The target is a competence protein from Cryobacterium.

Target sequence: MPSGVEQQQAQIAELARRIGQLASADRMTVVVAESLTAGRISQALGAAPDSSTWFGGGVIAYQPFTTYRLLGVQPGPVVSAECAEQMAKGVLESVGADASVAVTGVGGPGAEEGQPAGTVFISVGTRCGVRSFSYRFSGSPETVIALTTIRALTHLKNVLLD

Starting minibinder: SNYPFVKHMVQLSEDQFAYLLKKYKKSPLKLKEGHTINYNLSKKIVDGKLKVSIEVPFEVFEEELKKTGKSIAELIEDIEKALDKLIKEAKKR

This is the structural model for those sequences.
Amino acid sequence: MPSGVEQQQAQIAELARRIGQLASADRMTVVVAESLTAGRISQALGAAPDSSTWFGGGVIAYQPFTTYRLLGVQPGPVVSAECAEQMAKGVLESVGADASVAVTGVGGPGAEEGQPAGTVFISVGTRCGVRSFSYRFSGSPETVIALTTIRALTHLKNVLLD
Amino acid sequence: SNYPFVKHMVQLSEDQFAYLLKKYKKSPLKLKEGHTINYNLSKKIVDGKLKVSIEVPFEVFEEELKKTGKSIAELIEDIEKALDKLIKEAKKR
């Protein structure tokens, strides 16, 4: 029987394959903005079939300075729903893509900006607007990052199905 | 503290929010398999736009995990599907 880690990796790969099918069918470009996941969403999408035709890339914003400068986020707390929304809008507009997903949060083990470990904000964007999701995950930093990756890909998939 | 475990925020019209408020006053959130859970509904004006929050509190999520024996991932998926359905219904108004 596959381990929990193997099961999560299989789920991530399946989500990425499905996103690629949907984006290709509609000739859409998808982009990402990542903080705590540090490129894991991008890696999953880039590894999917034919990704060069639908995956536009993204930004890894691992310090607040990068978030403000590259994504046009207003200076302020980066562990927030407002920051995730601006990240999703910023990367979408910078590339001229059709859909985006952005994540920010606290992988742990310690708190950041007064937010406990496991605090995560995800936003998905299209030209029509943004939707936002907030979580407080439990577990190790690795678990928080894996759950964030899975939920981000799930929300990106769902917006492509709309 | 009362940190929400799952929260969806969406822009809606006043009529769409009124629909959600009416639903909220009548019943809890229906999950698949007939389970129900409590949730919170709130609104605010941001930049002249009505933003509506629908959230399931941490303690409600924990109680449902214990009751059902589901994995965290399974329960999150069930809850988010139910929230998405509720939001779609409101957007039809």

Every structure and outcome described here comes from computation, and none has been measured.

What is your best estimate: does E80D in the binder strengthen, weaken or preserve binding? It strengthens it greatly, by this prediction. On helix 3, E80 forms a salt bridge with target R151 and hydrogen bonds with target Y135 and H155. Aspartate loses the H155 bond in this model but keeps the others, and packs against all three residues instead of Y135 alone. The shorter acid may let the helix sit closer, since binder I76 now reaches target Y135 too. This mutant becomes the working design.

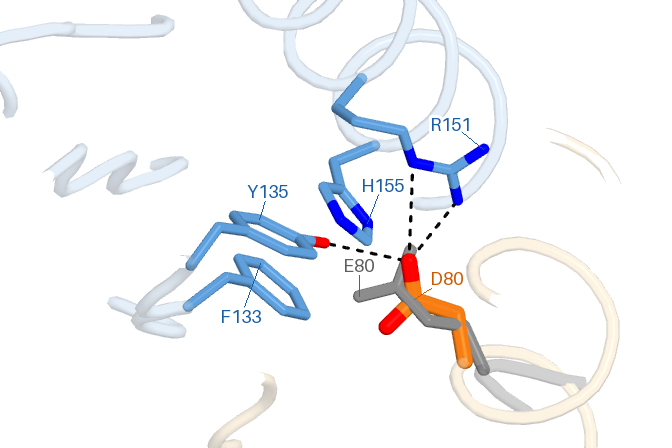
E80D beside target F133, Y135, R151 and H155, with the old side chain gray, the new one orange and target residues blue. Each close-up shows one of several predicted models, with close polar atoms joined by dashes; the discussion ignores those that don't recur across predictions.

Suppose someone swaps in V6N. Would that be an upgrade for binding? No, it is a large predicted downgrade. V6, on the binder's first strand, rests against target Y135, and with asparagine there the binder cannot be placed reliably. Valine favors strands and offers the aromatic ring a nonpolar surface, and a polar amide probably serves both purposes poorly. V6 stays.

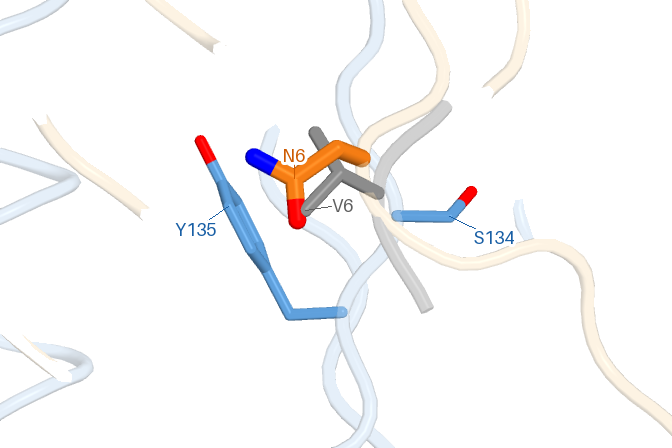
V6N beside target S134 and Y135.

Is the H8Q mutant likely to gain or lose affinity? It is predicted to lose a great deal. Binder H8, also on strand 1, lies against target F133. Glutamine keeps that contact and adds a hydrogen bond to target R131, so the contacts alone do not explain the loss. Perhaps a flat ring fits the phenylalanine better than a flexible amide does. Histidine is retained.

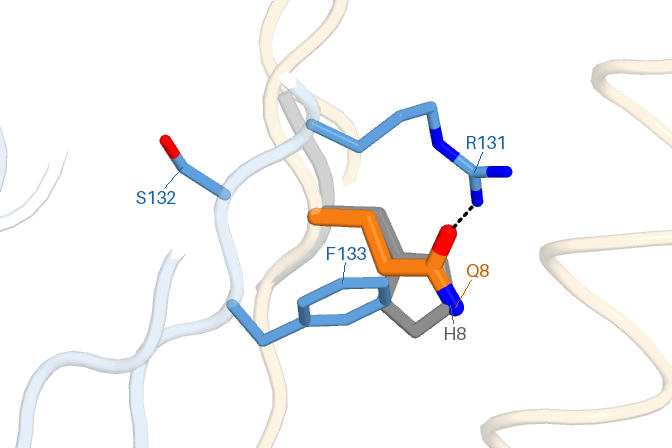
H8Q with target R131, S132 and F133.

Would K88R compromise the binder's hold on the target? That is unlikely, as the modelled hold stays about the same. Lysine and arginine at this helix 3 position both merely graze target D162. Exchanging one positive side chain for another at the rim seems to matter little, and the working design keeps K88.

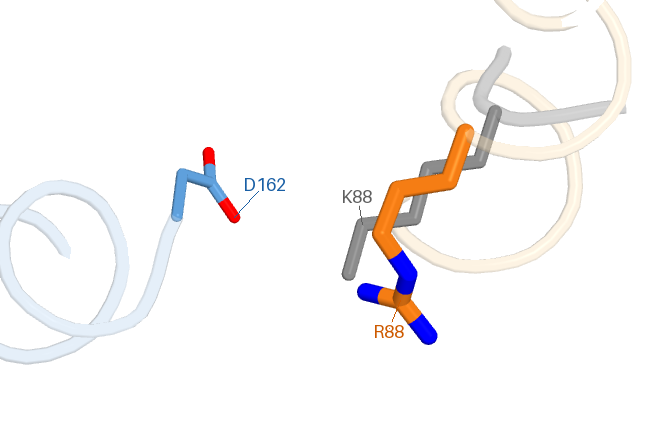
K88R near target D162.

Would you expect I87F to strengthen, weaken or preserve binding? It weakens it sharply, by this estimate. I87 on binder helix 3 leans against target R131, whereas the mutant has no dependable bound arrangement. The larger, rigid ring may not fit the space that isoleucine fills, though there are no trustworthy new contacts to confirm this. The substitution is dropped.

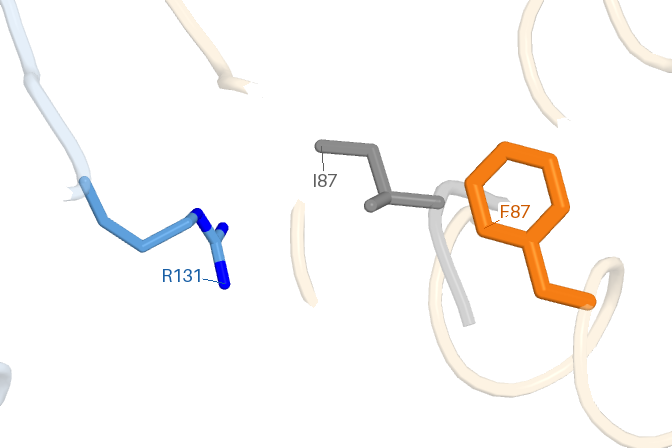
I87F near target R131, with the mutant laid onto the earlier design's pose.

If E77D and D80E go in together, is that an upgrade? No, the prediction is a downgrade. Both acids on binder helix 3 keep their salt bridges to target R151. Glutamate at 80, however, no longer packs against target R151 and H155, despite regaining a hydrogen bond to the latter, and binder I76 loses touch with target Y135. This echoes the earlier comparison at position 80, although E77D may contribute. Neither substitution is kept.

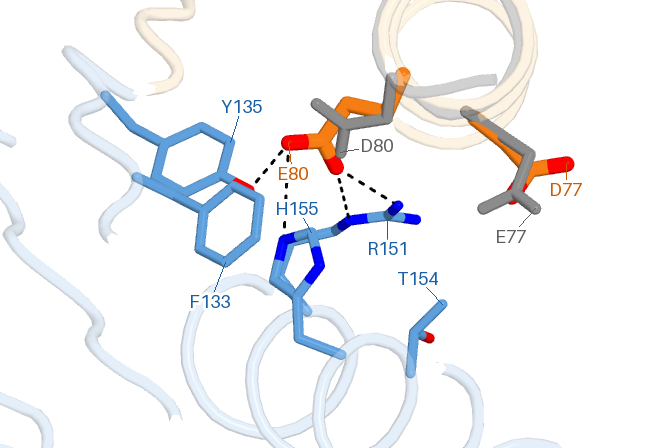
E77D and D80E with target F133, Y135, R151, T154 and H155.

How would you assess I72Q, as a gain or a loss of affinity? A large gain is predicted. I72 on binder helix 3 hardly reaches target S138. Glutamine hydrogen bonds to the backbone of that loop residue and packs against both it and target L147. Its longer reach and polar tip appear to turn a marginal position into an anchor. I72Q joins the working design.

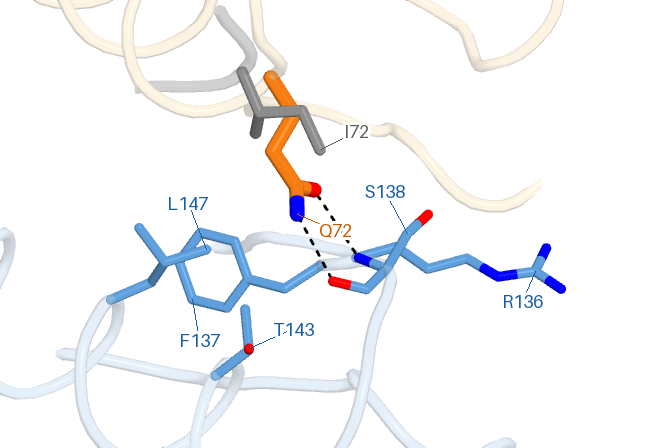
I72Q among target R136, F137, S138, T143 and L147.

Would Y3E together with F5G loosen the binder's hold? Probably not, since the computed hold tightens. In a binder loop, Y3 lies against target P116 and R136, while glutamate gives up P116 and adds a salt bridge to R136. On strand 1, glycine loses the packing and backbone hydrogen bond that F5 makes with that arginine, but binder F58 on helix 2 now contacts it. The charge pairing and new packing may outweigh the losses, though neither substitution can be credited alone. Both are carried forward.

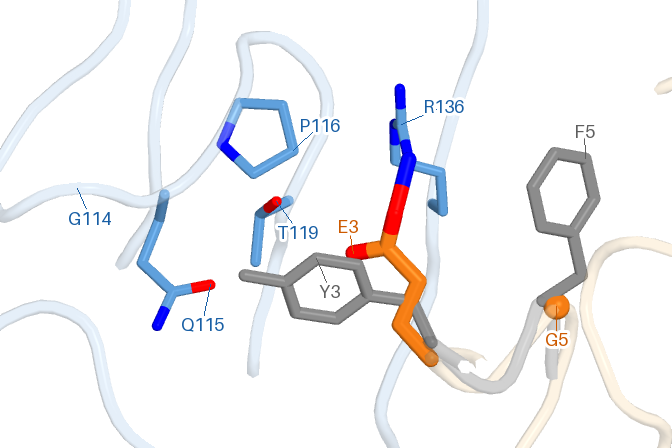
Y3E and F5G with target G114, Q115, P116, T119 and R136.

Does the combination of V6L and I76V strengthen, weaken or preserve binding? It preserves it, by this estimate. Leucine on binder strand 1 covers target Y135 as valine does. On helix 3, the smaller V76 keeps target Y135 and R151 but loses F137. Elsewhere, binder M9 picks up target A81 and F133, among other small shifts. Staying hydrophobic at both sites seems sufficient, at least in this pairing, and the working design is unchanged.

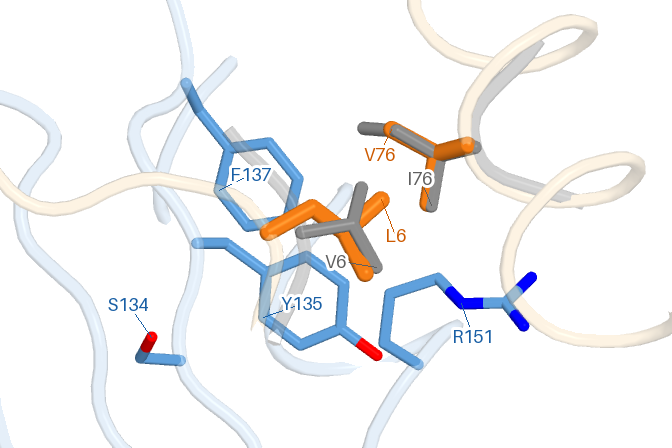
V6L and I76V with target S134, Y135, F137 and R151.

Suppose K7H and Q72H are swapped in. Is binding upgraded? No, it is predicted to suffer badly. Binder position 7, on strand 1, keeps its backbone pairing with target S134 and even adds a hydrogen bond to it. Histidine at 72 loses the bond to the target S138 backbone and the packing against S138 and L147. That lost anchor is the likelier cause, although the two substitutions are not tested apart. Both are discarded.

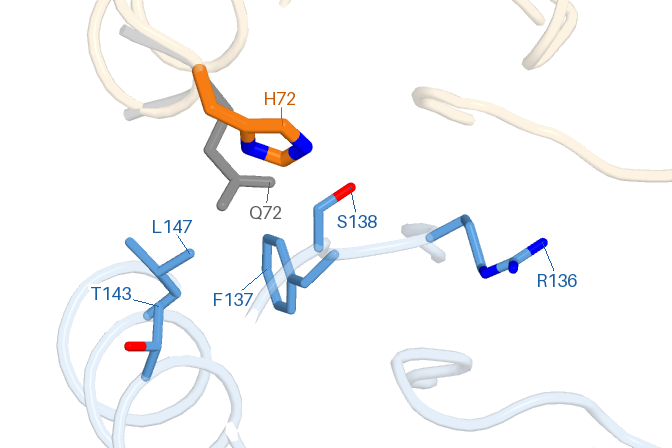
Q72H among target R136, F137, S138, T143 and L147.

Is a mutant carrying M9T and F58M likely to gain or lose affinity? Likely neither, as predicted affinity holds. Threonine on binder strand 1 gives up methionine's packing against target S132 but retains the backbone hydrogen bond, which needs no particular side chain. On helix 2, methionine takes over phenylalanine's contact with target R136. The important interactions apparently survive, but with no gain, neither substitution is adopted.

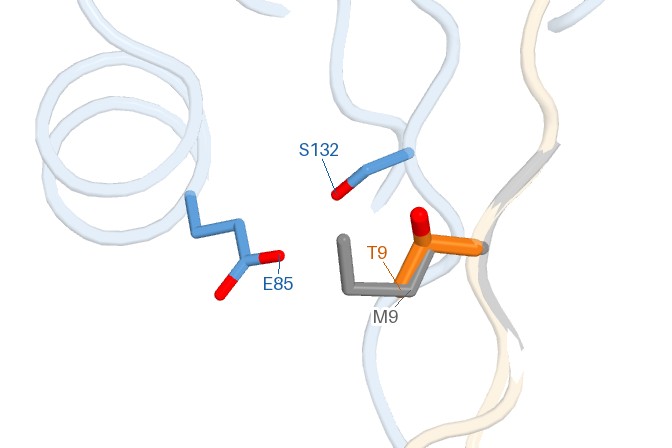
M9T near target E85 and S132.

Would V10W with D80F compromise the hold on the target? Yes, severely, according to the prediction. Tryptophan on binder strand 1 still meets target R131, as valine does. Phenylalanine at 80 lies against target T154, H155 and N158, but forfeits the salt bridge to R151 and the hydrogen bonds to Y135 and H155. Binder I87 also loses its contact with target R131. Stripping the acid from this polar cluster is the probable cause, though tryptophan's bulk could add to it. The pair is left behind.

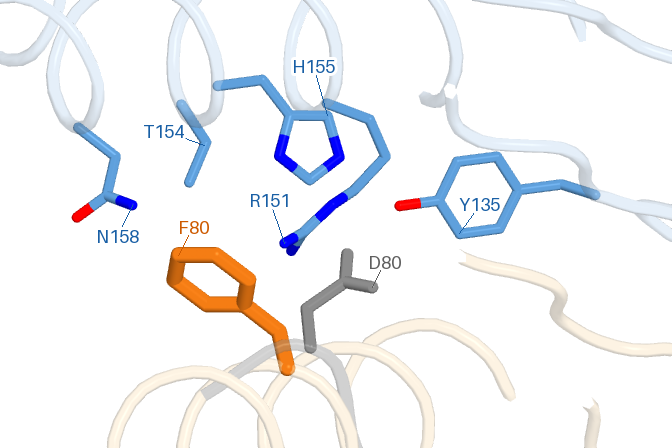
D80F with target Y135, R151, T154, H155 and N158.

What would you estimate for V10F alone: stronger, weaker or preserved binding? Binding is preserved in the model. Phenylalanine rests against target R131 just as valine does, and binder M9 gains contacts with target A81 and F133. Position 10 can thus accept a ring, which points further toward D80F in the previous mutant without clearing the larger tryptophan. The working design keeps V10.

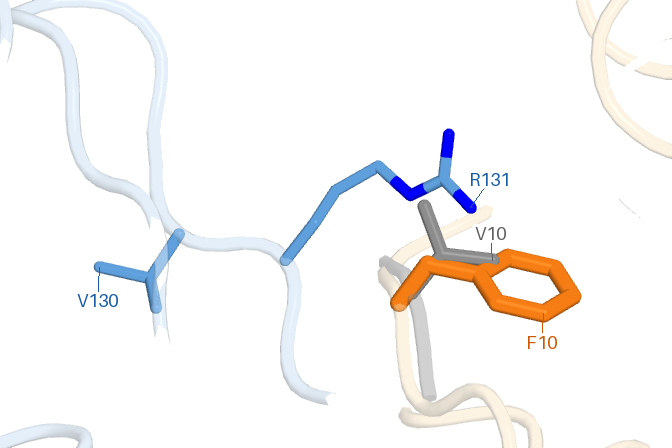
V10F beside target V130 and R131.

Would swapping in P4D be an upgrade for binding? No, the prediction is more of a wash. In this binder loop, proline and aspartate alike only skim target S134, Y135 and R136. The new acid forms no salt bridge with the arginine, which suggests that being near an opposite charge is not enough. P4 remains.

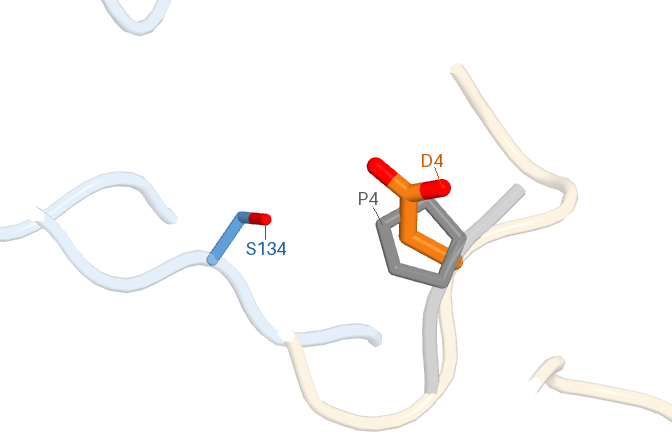
P4D near target S134.

Should the K88N mutant gain or lose affinity? It is expected to do neither. Where lysine only brushes target D162, asparagine makes a hydrogen bond to target R131. Binder H8 meanwhile loses its own bond to that arginine, so one interaction may simply replace another. The substitution is not taken up.

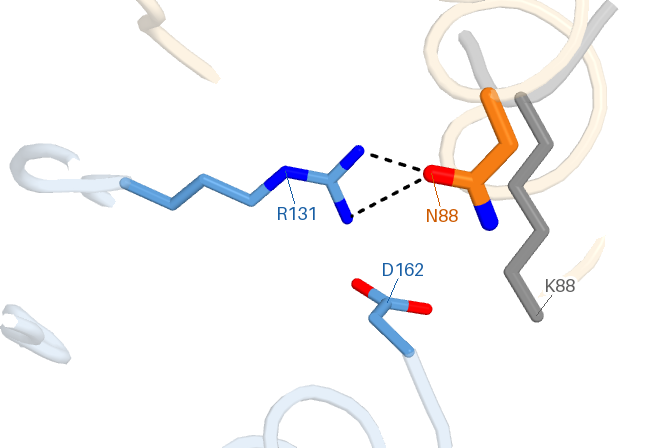
K88N with target R131 and D162.

Is E77A likely to compromise the binder's grip? No, the predicted grip is about the same. Alanine removes a salt bridge between binder helix 3 and target R151 and leaves little contact in its place. Binder D80 also pairs with that arginine, which may make a second acid dispensable. The working design retains E77.

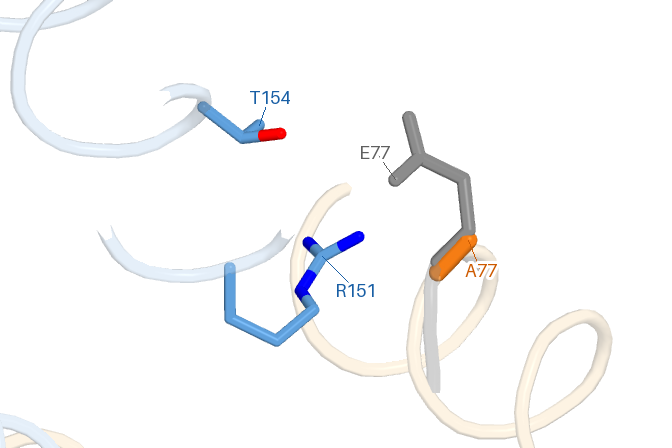
E77A beside target R151 and T154.

Do H8N and T36I together strengthen, weaken or preserve binding? They weaken it, by this estimate. Like histidine, asparagine at binder position 8 bonds to target R131 and touches F133, while position 36 on binder strand 3 has no consistent target contact in either form. Elsewhere, packing is lost between binder D80 and target R151, binder I87 and target R131, and binder E3 and target R136. As with H8Q, an amide may be a poor replacement for the ring, but an effect of T36I on the fold cannot be excluded. Neither is kept.

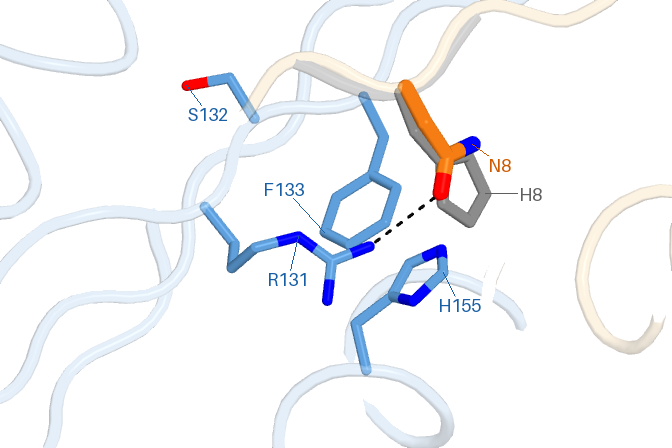
H8N with target R131, S132, F133 and H155.

The best design overall carries Y3E, F5G, I72Q and E80D. It is predicted to bind far better than the starting sequence, with a confidently modelled interface.

Final sequence: SNEPGVKHMVQLSEDQFAYLLKKYKKSPLKLKEGHTINYNLSKKIVDGKLKVSIEVPFEVFEEELKKTGKSQAELIEDIDKALDKLIKEAKKR

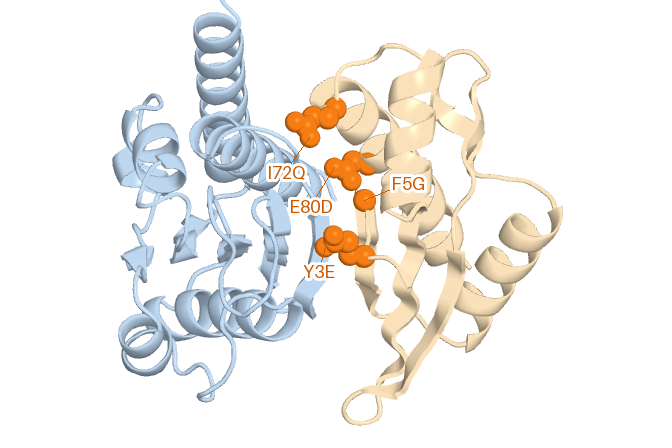
The final complex, with the target pale blue, the binder pale orange and side chains that differ from the start as orange spheres.

Against this target, the predictions favor a binder that pairs a strand with the target strand running from R131 to R136 and lays a helix alongside. Binder positions 7 and 9 supply backbone hydrogen bonds to target S134 and S132. Next to them, the favored side chains are a hydrophobic one at 6, against target Y135, and histidine at 8, against target F133. Near target R136, glutamate at binder position 3 and glycine at 5 are favored as a pair.

On the binder's helix, the clearest preferences are for a short acid at 80, amid target Y135, R151 and H155, and for glutamine at 72, reaching the backbone of target S138. Aliphatic side chains at binder positions 76 and 87 provide packing around these polar contacts. Binder positions 4, 9, 10, 58, 77 and 88 each tolerate some change without a predicted gain.

The predictions argue against asparagine at binder position 6, glutamine at 8, the longer acid at 80 and phenylalanine at 87. On evidence from double mutants only, they also disfavor asparagine at 8, histidine at 72 and phenylalanine at 80. Throughout, how well a side chain fits its site appears to matter more than simply adding a hydrogen bond or a charge.